Weighing substitutions in an antibody against HicB

The target is the bacterial protein HicB: MNDMMQYKDYFGSIHYNDEDKIFYGQVEYIRSLISFEGEDVVSLRASFEEAIDDYLALCEEKGIEPEKPFKGSFNVRVGSQLHRQAALFAQRRGMNLNKLVTDALERYLKAESLENV

The starting antibody Fv, with its heavy chain (HC) and light chain (LC) each numbered sequentially, is: VH: QVQLQQSGPRLVRPSQTLSLTCAISGDSKRSILILWSWIRQSPSRGLEWLGRTNFRFPGENDYAVSVKSRITVNPDTSRNQFTLQLNSVTPEDTALYYCARALHSSPIAMGATFDYWGQGTLVTVSS VL: QSALTQPASVSGSPGQSITISCTGTSSVDLYIYDVNWYQQHPDKAPKVLLYETNKRASGVSSRFSGSKSGNTASLTISGLQAEDQADYHCSSLDDDFLAVFGGGTKLTVL

Nothing here is measured in a laboratory: every structure and outcome is a computed prediction.

HC Ala109 rests against HicB Leu33, and their backbones share a hydrogen bond. Is changing HC alanine 109 to glycine favourable for binding?

Prediction: No, strongly unfavourable. The antibody can no longer be placed reliably on HicB, perhaps because glycine removes a packing methyl group and loosens the backbone. The starting design remains the template, the best design so far, on which each trial builds.

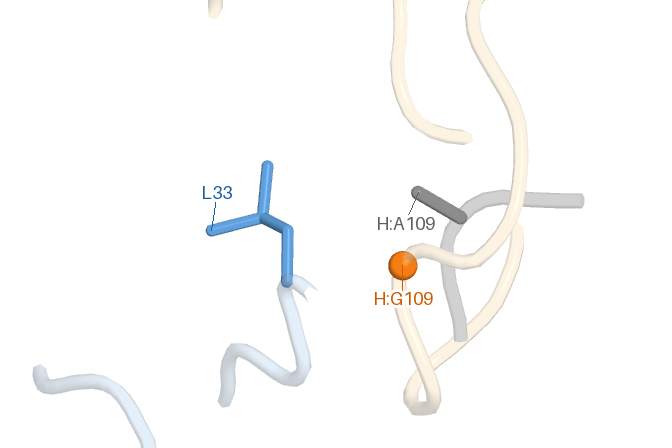
HC alanine 109 to glycine beside HicB Leu33, with old side chains in gray, new ones in orange and target residues in blue. The close-ups each come from a single predicted structure, whose polar contacts are dashed; a bond that most other predictions lack is treated as absent in the text.

HC His104 only grazes HicB Leu33. Is changing HC histidine 104 to isoleucine likely to hurt the interaction?

Prediction: No, it should help, and this variant becomes the template. The isoleucine has no stable contact with HicB, but HC Ile32 gains packing against HicB Glu37, while HC Ile108 loses HicB Leu58. The benefit may be indirect, through loop shape.

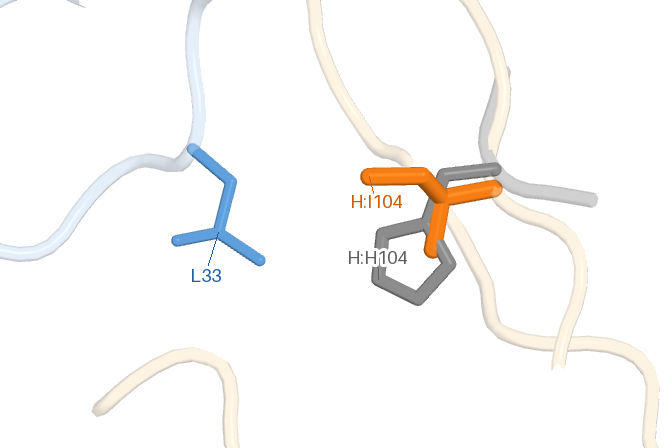
HC histidine 104 to isoleucine, with HicB Leu33.

LC Asp95 just brushes HicB Arg31. Would you label LC aspartate 95 to serine a gain, a loss or neutral for binding?

Prediction: Neutral, so the template stays. Serine meets the same arginine just as lightly, suggesting that this side chain contributes little.

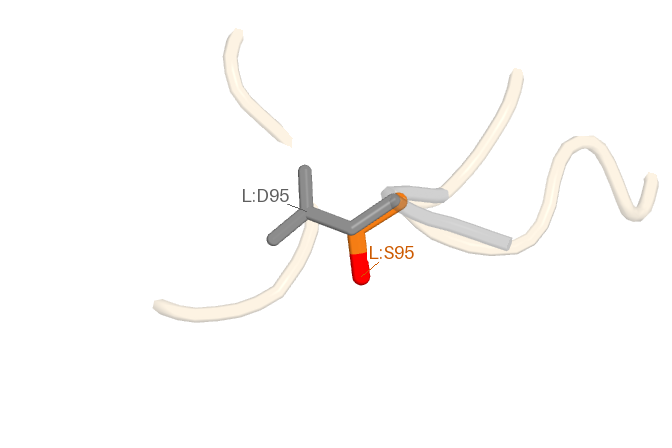
LC aspartate 95 to serine, with no target residue near enough to draw.

HC Phe57 lies against HicB His15, Tyr24, Gly25 and Gln26. Does changing HC phenylalanine 57 to glutamine weaken or strengthen the association?

Prediction: It weakens it greatly, and the template is kept. No dependable bound arrangement emerges. A flexible polar side chain probably cannot cover this patch as a flat, nonpolar ring does.

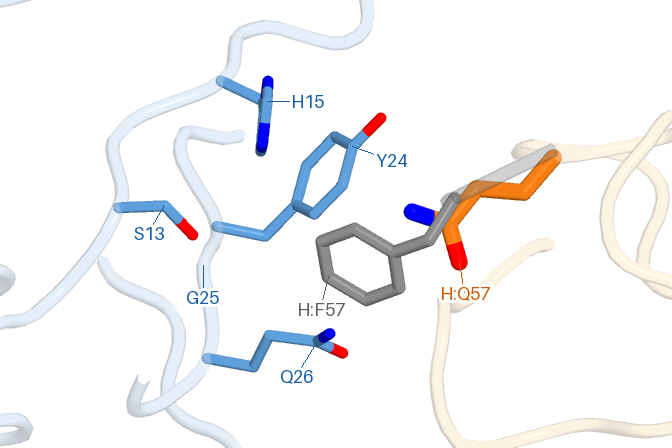
HC phenylalanine 57 to glutamine, with HicB His15, Tyr24, Gly25 and Gln26.

Beside that phenylalanine, HC Arg56 forms salt bridges with HicB Asp20 and Glu37, touches Asn17 and Tyr24, and makes a backbone hydrogen bond to Tyr24. Is it favourable to change HC arginine 56 to methionine and HC phenylalanine 57 to histidine together?

Prediction: No, highly unfavourable, and neither is kept. The modelled complex becomes uncertain. Methionine lacks arginine's polar groups and histidine is more polar than phenylalanine, so either could be responsible.

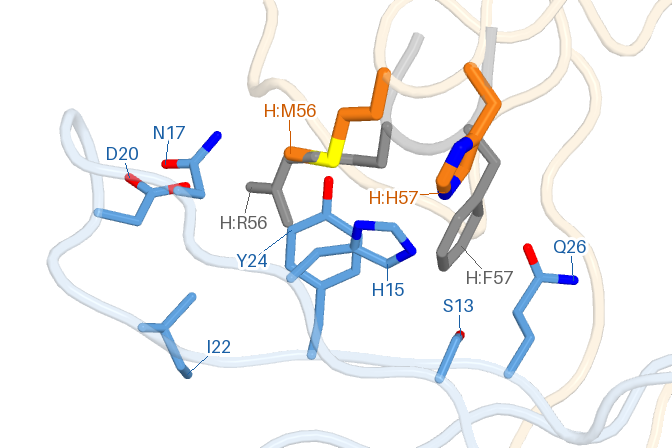
HC arginine 56 to methionine and phenylalanine 57 to histidine, with HicB His15, Asn17, Asp20 and Tyr24.

HC Pro107 touches HicB Ala51 and pairs its backbone with that of HicB Ser35, while LC Asp95 skims HicB Arg31. Are HC proline 107 to alanine and LC aspartate 95 to arginine together likely to hurt the interaction?

Prediction: Yes, they likely hurt it, so the template stands. Alanine keeps the backbone bond but loses HicB Ala51, and the new arginine hardly reaches HicB Arg31. Lost packing or neighbouring positive charges could explain the decline.

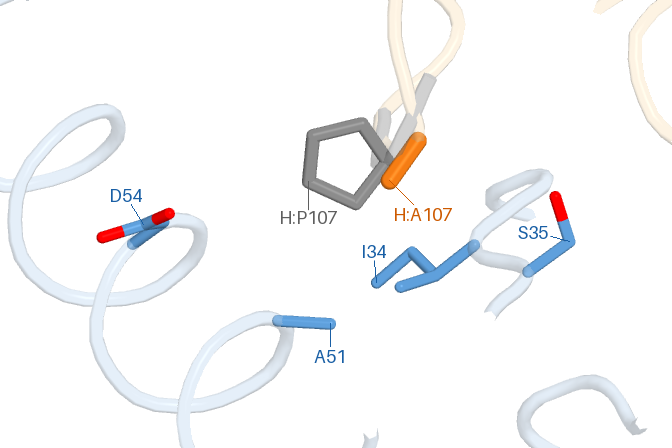
HC proline 107 to alanine, with HicB Ile34, Ser35, Ala51 and Asp54.

LC Phe97 leans on HicB Arg31 and Ser32, as HC Pro107 does on HicB Ala51. Is HC proline 107 to valine with LC phenylalanine 97 to histidine a gain, a loss or neutral?

Prediction: A loss, and both are set aside. Valine touches HicB Ser35 and keeps the backbone bond, but misses Ala51. Histidine hydrogen-bonds to HicB Ser32 but leaves Arg31, and LC Tyr31 loses its backbone hydrogen bond with HicB Lys62. Any of these losses might matter.

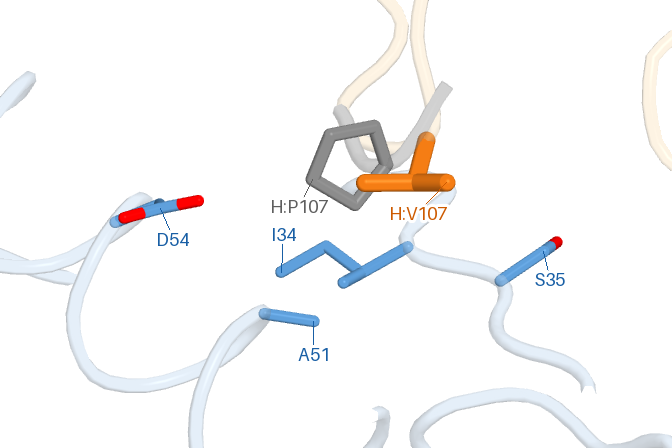
HC proline 107 to valine, with HicB Ile34, Ser35, Ala51 and Asp54.

HC Glu60 hydrogen-bonds to HicB Gln26 but sits near the similarly charged HicB Glu28. Does changing HC glutamate 60 to arginine weaken or strengthen the association?

Prediction: It does neither, leaving the template unchanged. Arginine bonds instead to the backbone of HicB Val27, Ile30, Arg31 and Ser32, while HC Pro107 slips off HicB Ala51. The gains and losses may cancel.

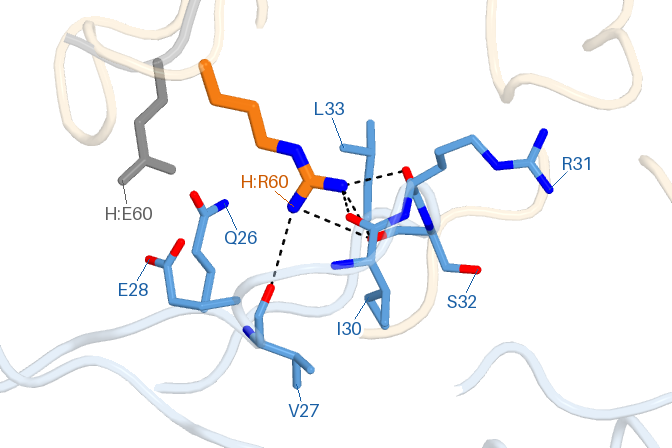
HC glutamate 60 to arginine, with HicB Gln26, Val27, Glu28, Ile30, Arg31 and Ser32.

HC Arg56 still bridges HicB Asp20 and Glu37 and lies against Asn17 and Tyr24. Is changing HC arginine 56 to tyrosine favourable for binding?

Prediction: Yes, favourable, and this becomes the template. Tyrosine preserves the packing and the backbone bond to HicB Tyr24, and hydrogen-bonds to Asp20. HC Arg30 now forms a salt bridge with that aspartate, though HC Ile32 loses HicB Ser35. A side chain that both packs and donates a hydrogen bond seems to need no charge here.

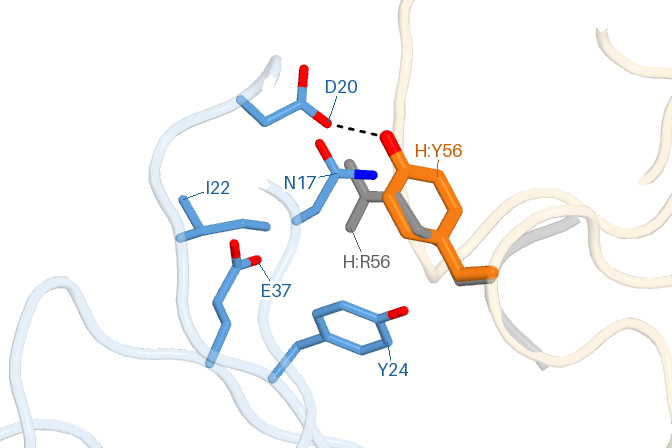
HC arginine 56 to tyrosine, with HicB Asn17, Asp20, Tyr24 and Glu37.

HC Pro107 now touches HicB Ala51 and Asp54, and HC Ala109 sits against HicB Leu33. Are HC proline 107 to phenylalanine and HC alanine 109 to tyrosine together likely to hurt the interaction?

Prediction: Yes, they probably do, and the template is retained. Phenylalanine only skims HicB Leu33, Ile34 and Ala51, and tyrosine finds no lasting partner. The backbone bonds to HicB Ser35 and Leu33 both vanish, suggesting that the loop cannot seat these two rings.

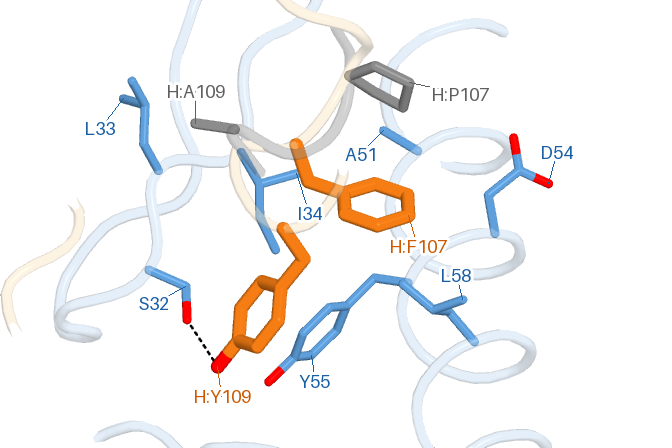
HC proline 107 to phenylalanine and alanine 109 to tyrosine, with HicB Leu33, Ile34, Ala51 and Asp54.

HC Pro107 meets HicB Ala51 and Asp54, LC Tyr31 meets HicB Lys62, and LC Phe97 covers HicB Arg31 and Ser32. Is combining HC proline 107 to aspartate, LC tyrosine 31 to tryptophan and LC phenylalanine 97 to glutamine a gain, a loss or neutral?

Prediction: A large loss, and none carries forward. Backbone hydrogen bonds with HicB Ser35 and Lys62 survive, but of these residues' packing, only glutamine against HicB Ser32 remains. The aspartate may also be repelled by HicB Glu50 and Asp54.

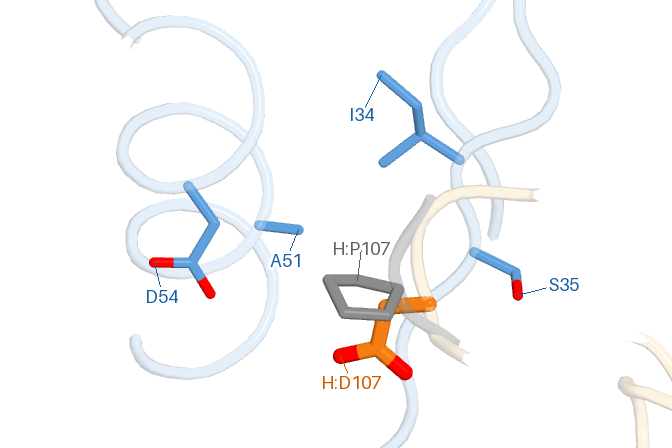
HC proline 107 to aspartate, with HicB Ile34, Ser35, Ala51 and Asp54.

HC Phe57 covers the patch around HicB Tyr24, LC Asp95 now has a backbone hydrogen bond with HicB Arg31, and LC Phe97 touches HicB Arg31 and Ser32. Do HC phenylalanine 57 to isoleucine, LC aspartate 95 to glutamate and LC phenylalanine 97 to tryptophan together weaken or strengthen the association?

Prediction: They weaken it sharply, so the template holds. Isoleucine merely brushes HicB Tyr24 and Gln26, and glutamate scarcely reaches HicB Arg31. HC Arg30 loses its salt bridge and HC Glu60 its hydrogen bond. Tryptophan's added contact with HicB Leu33, and new HC contacts with HicB Ser35 and Glu37, apparently cannot compensate.

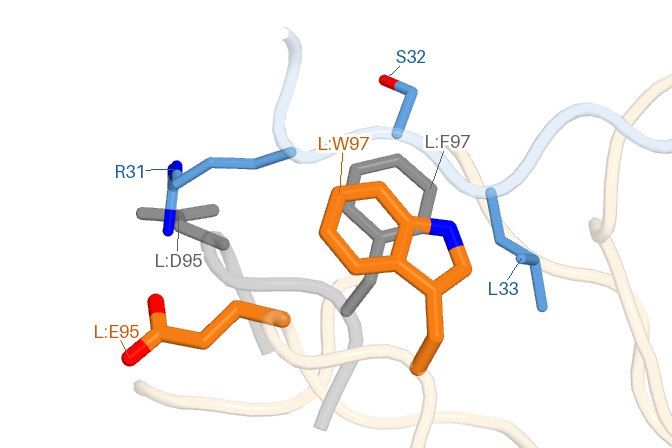
LC phenylalanine 97 to tryptophan and aspartate 95 to glutamate, with HicB Arg31, Ser32 and Leu33.

HC Leu33 grazes HicB Ser35, HC Ile108 nestles against HicB Ile34, Asp54 and Tyr55, and LC Phe97 rests on HicB Arg31 and Ser32. Is it favourable to combine HC leucine 33 to arginine, HC isoleucine 108 to valine and LC phenylalanine 97 to asparagine?

Prediction: Yes, favourable, and all three enter the template. Arginine forms a salt bridge with HicB Glu37, valine trades HicB Asp54 for Leu58, and asparagine touches only HicB Ser32. HC Ile32 also regains HicB Ser35. The new charge pair plausibly helps, although its effect is not isolated.

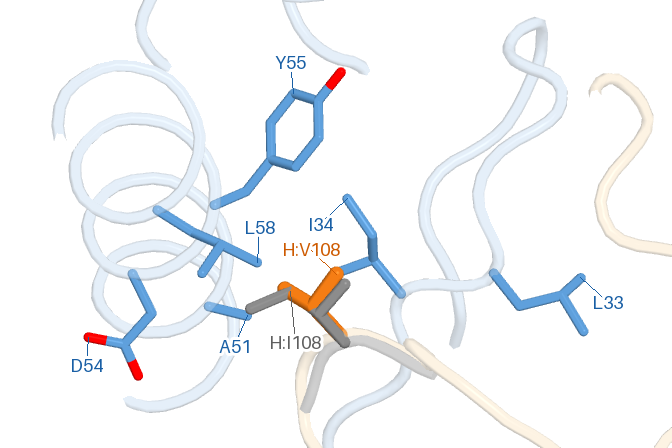
HC isoleucine 108 to valine, with HicB Ile34, Asp54, Tyr55 and Leu58.

HC Pro107 still contacts HicB Ala51 and Asp54, while LC Tyr31 lies along HicB Lys62 and bonds to its backbone. Are HC proline 107 to lysine and LC tyrosine 31 to tryptophan together likely to hurt the interaction?

Prediction: No, they should help, and both join the template. Lysine keeps the backbone bond to HicB Ser35, packs against Ser35, Ser47 and Ala51, and forms a salt bridge with Glu50. Tryptophan spans HicB Lys62 and Ile64. A long, positive side chain probably suits this acidic helix, but the larger ring may contribute too.

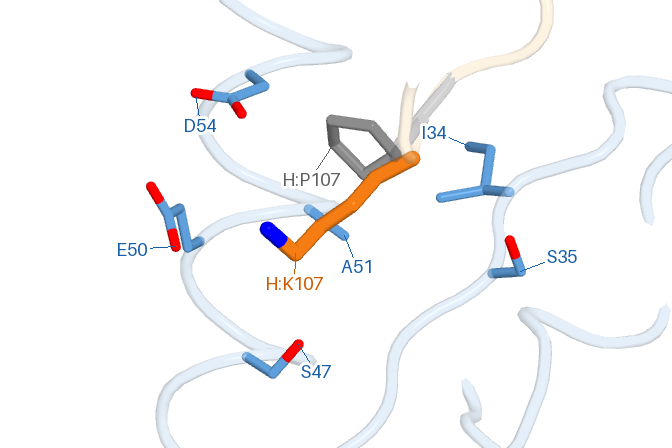
HC proline 107 to lysine, with HicB Ser35, Ser47, Glu50 and Ala51.

HC Ile32 touches HicB Tyr24, Ser35, Phe36 and Glu37, HC Phe57 covers the adjoining patch, and LC Asp96 forms a salt bridge with HicB Arg31. Is combining HC isoleucine 32 to arginine, HC phenylalanine 57 to threonine and LC aspartate 96 to glycine a gain, a loss or neutral?

Prediction: A large loss, and the template is unchanged. No trustworthy placement on HicB remains. Disturbing two nonpolar contacts and a salt bridge at once is probably too costly, though their shares cannot be separated.

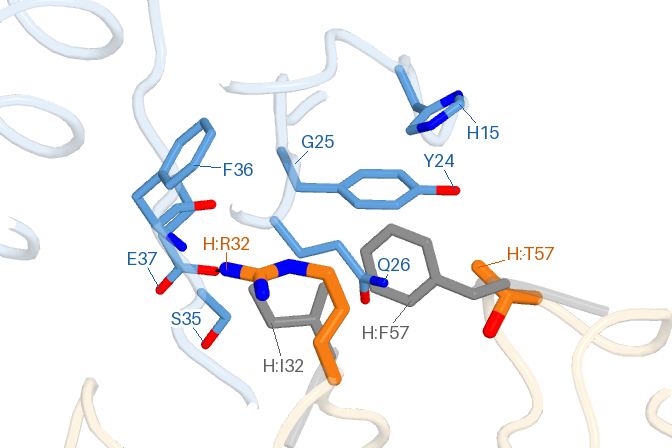
HC isoleucine 32 to arginine and phenylalanine 57 to threonine, with HicB His15, Tyr24, Gln26, Ser35 and Glu37.

The best design overall carries HC Arg33, Tyr56, Ile104, Lys107 and Val108 with LC Trp31 and Asn97, and is predicted to bind far better than the start. Its sequence is: VH: QVQLQQSGPRLVRPSQTLSLTCAISGDSKRSIRILWSWIRQSPSRGLEWLGRTNFYFPGENDYAVSVKSRITVNPDTSRNQFTLQLNSVTPEDTALYYCARALISSKVAMGATFDYWGQGTLVTVSS VL: QSALTQPASVSGSPGQSITISCTGTSSVDLWIYDVNWYQQHPDKAPKVLLYETNKRASGVSSRFSGSKSGNTASLTISGLQAEDQADYHCSSLDDDNLAVFGGGTKLTVL

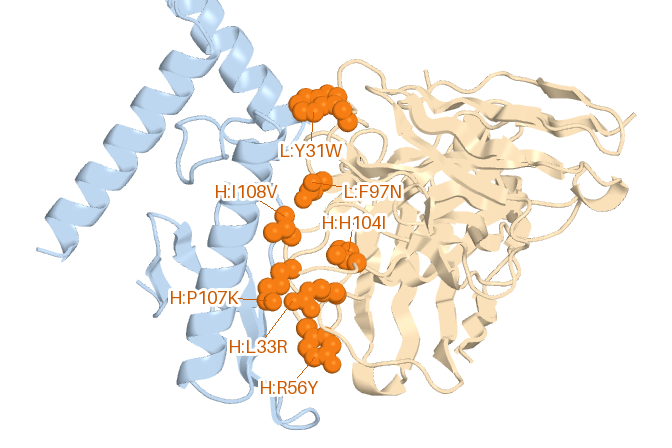
The final complex, with HicB in pale blue, the antibody in pale orange and side chains that differ from the start as orange spheres.

Against HicB, the predictions favour a loop that pairs backbones with the target, HC 107 with HicB Ser35 and HC 109 with HicB Leu33. The preferred version has lysine at HC 107 reaching HicB Glu50, a branched nonpolar residue at HC 108 and a small alanine at HC 109, with isoleucine at HC 104 perhaps helping indirectly.

Around HicB Tyr24, they favour phenylalanine at HC 57 and a hydrogen-bonding tyrosine at HC 56, alongside nonpolar HC Ile32. The best design also matches charges, with HC Arg30 facing HicB Glu19 and Asp20, HC Arg33 facing HicB Glu37, and LC Asp96 facing HicB Arg31. Preferences at LC 31 and 97 are less certain, since neither changes alone.

The predictions argue most clearly against glycine at HC 109 and against replacing HC Phe57, as every variant lacking it fares far worse. On the weaker evidence of combined substitutions, they also discourage short or acidic replacements at HC 107, and bulky rings at HC 107 and 109 together.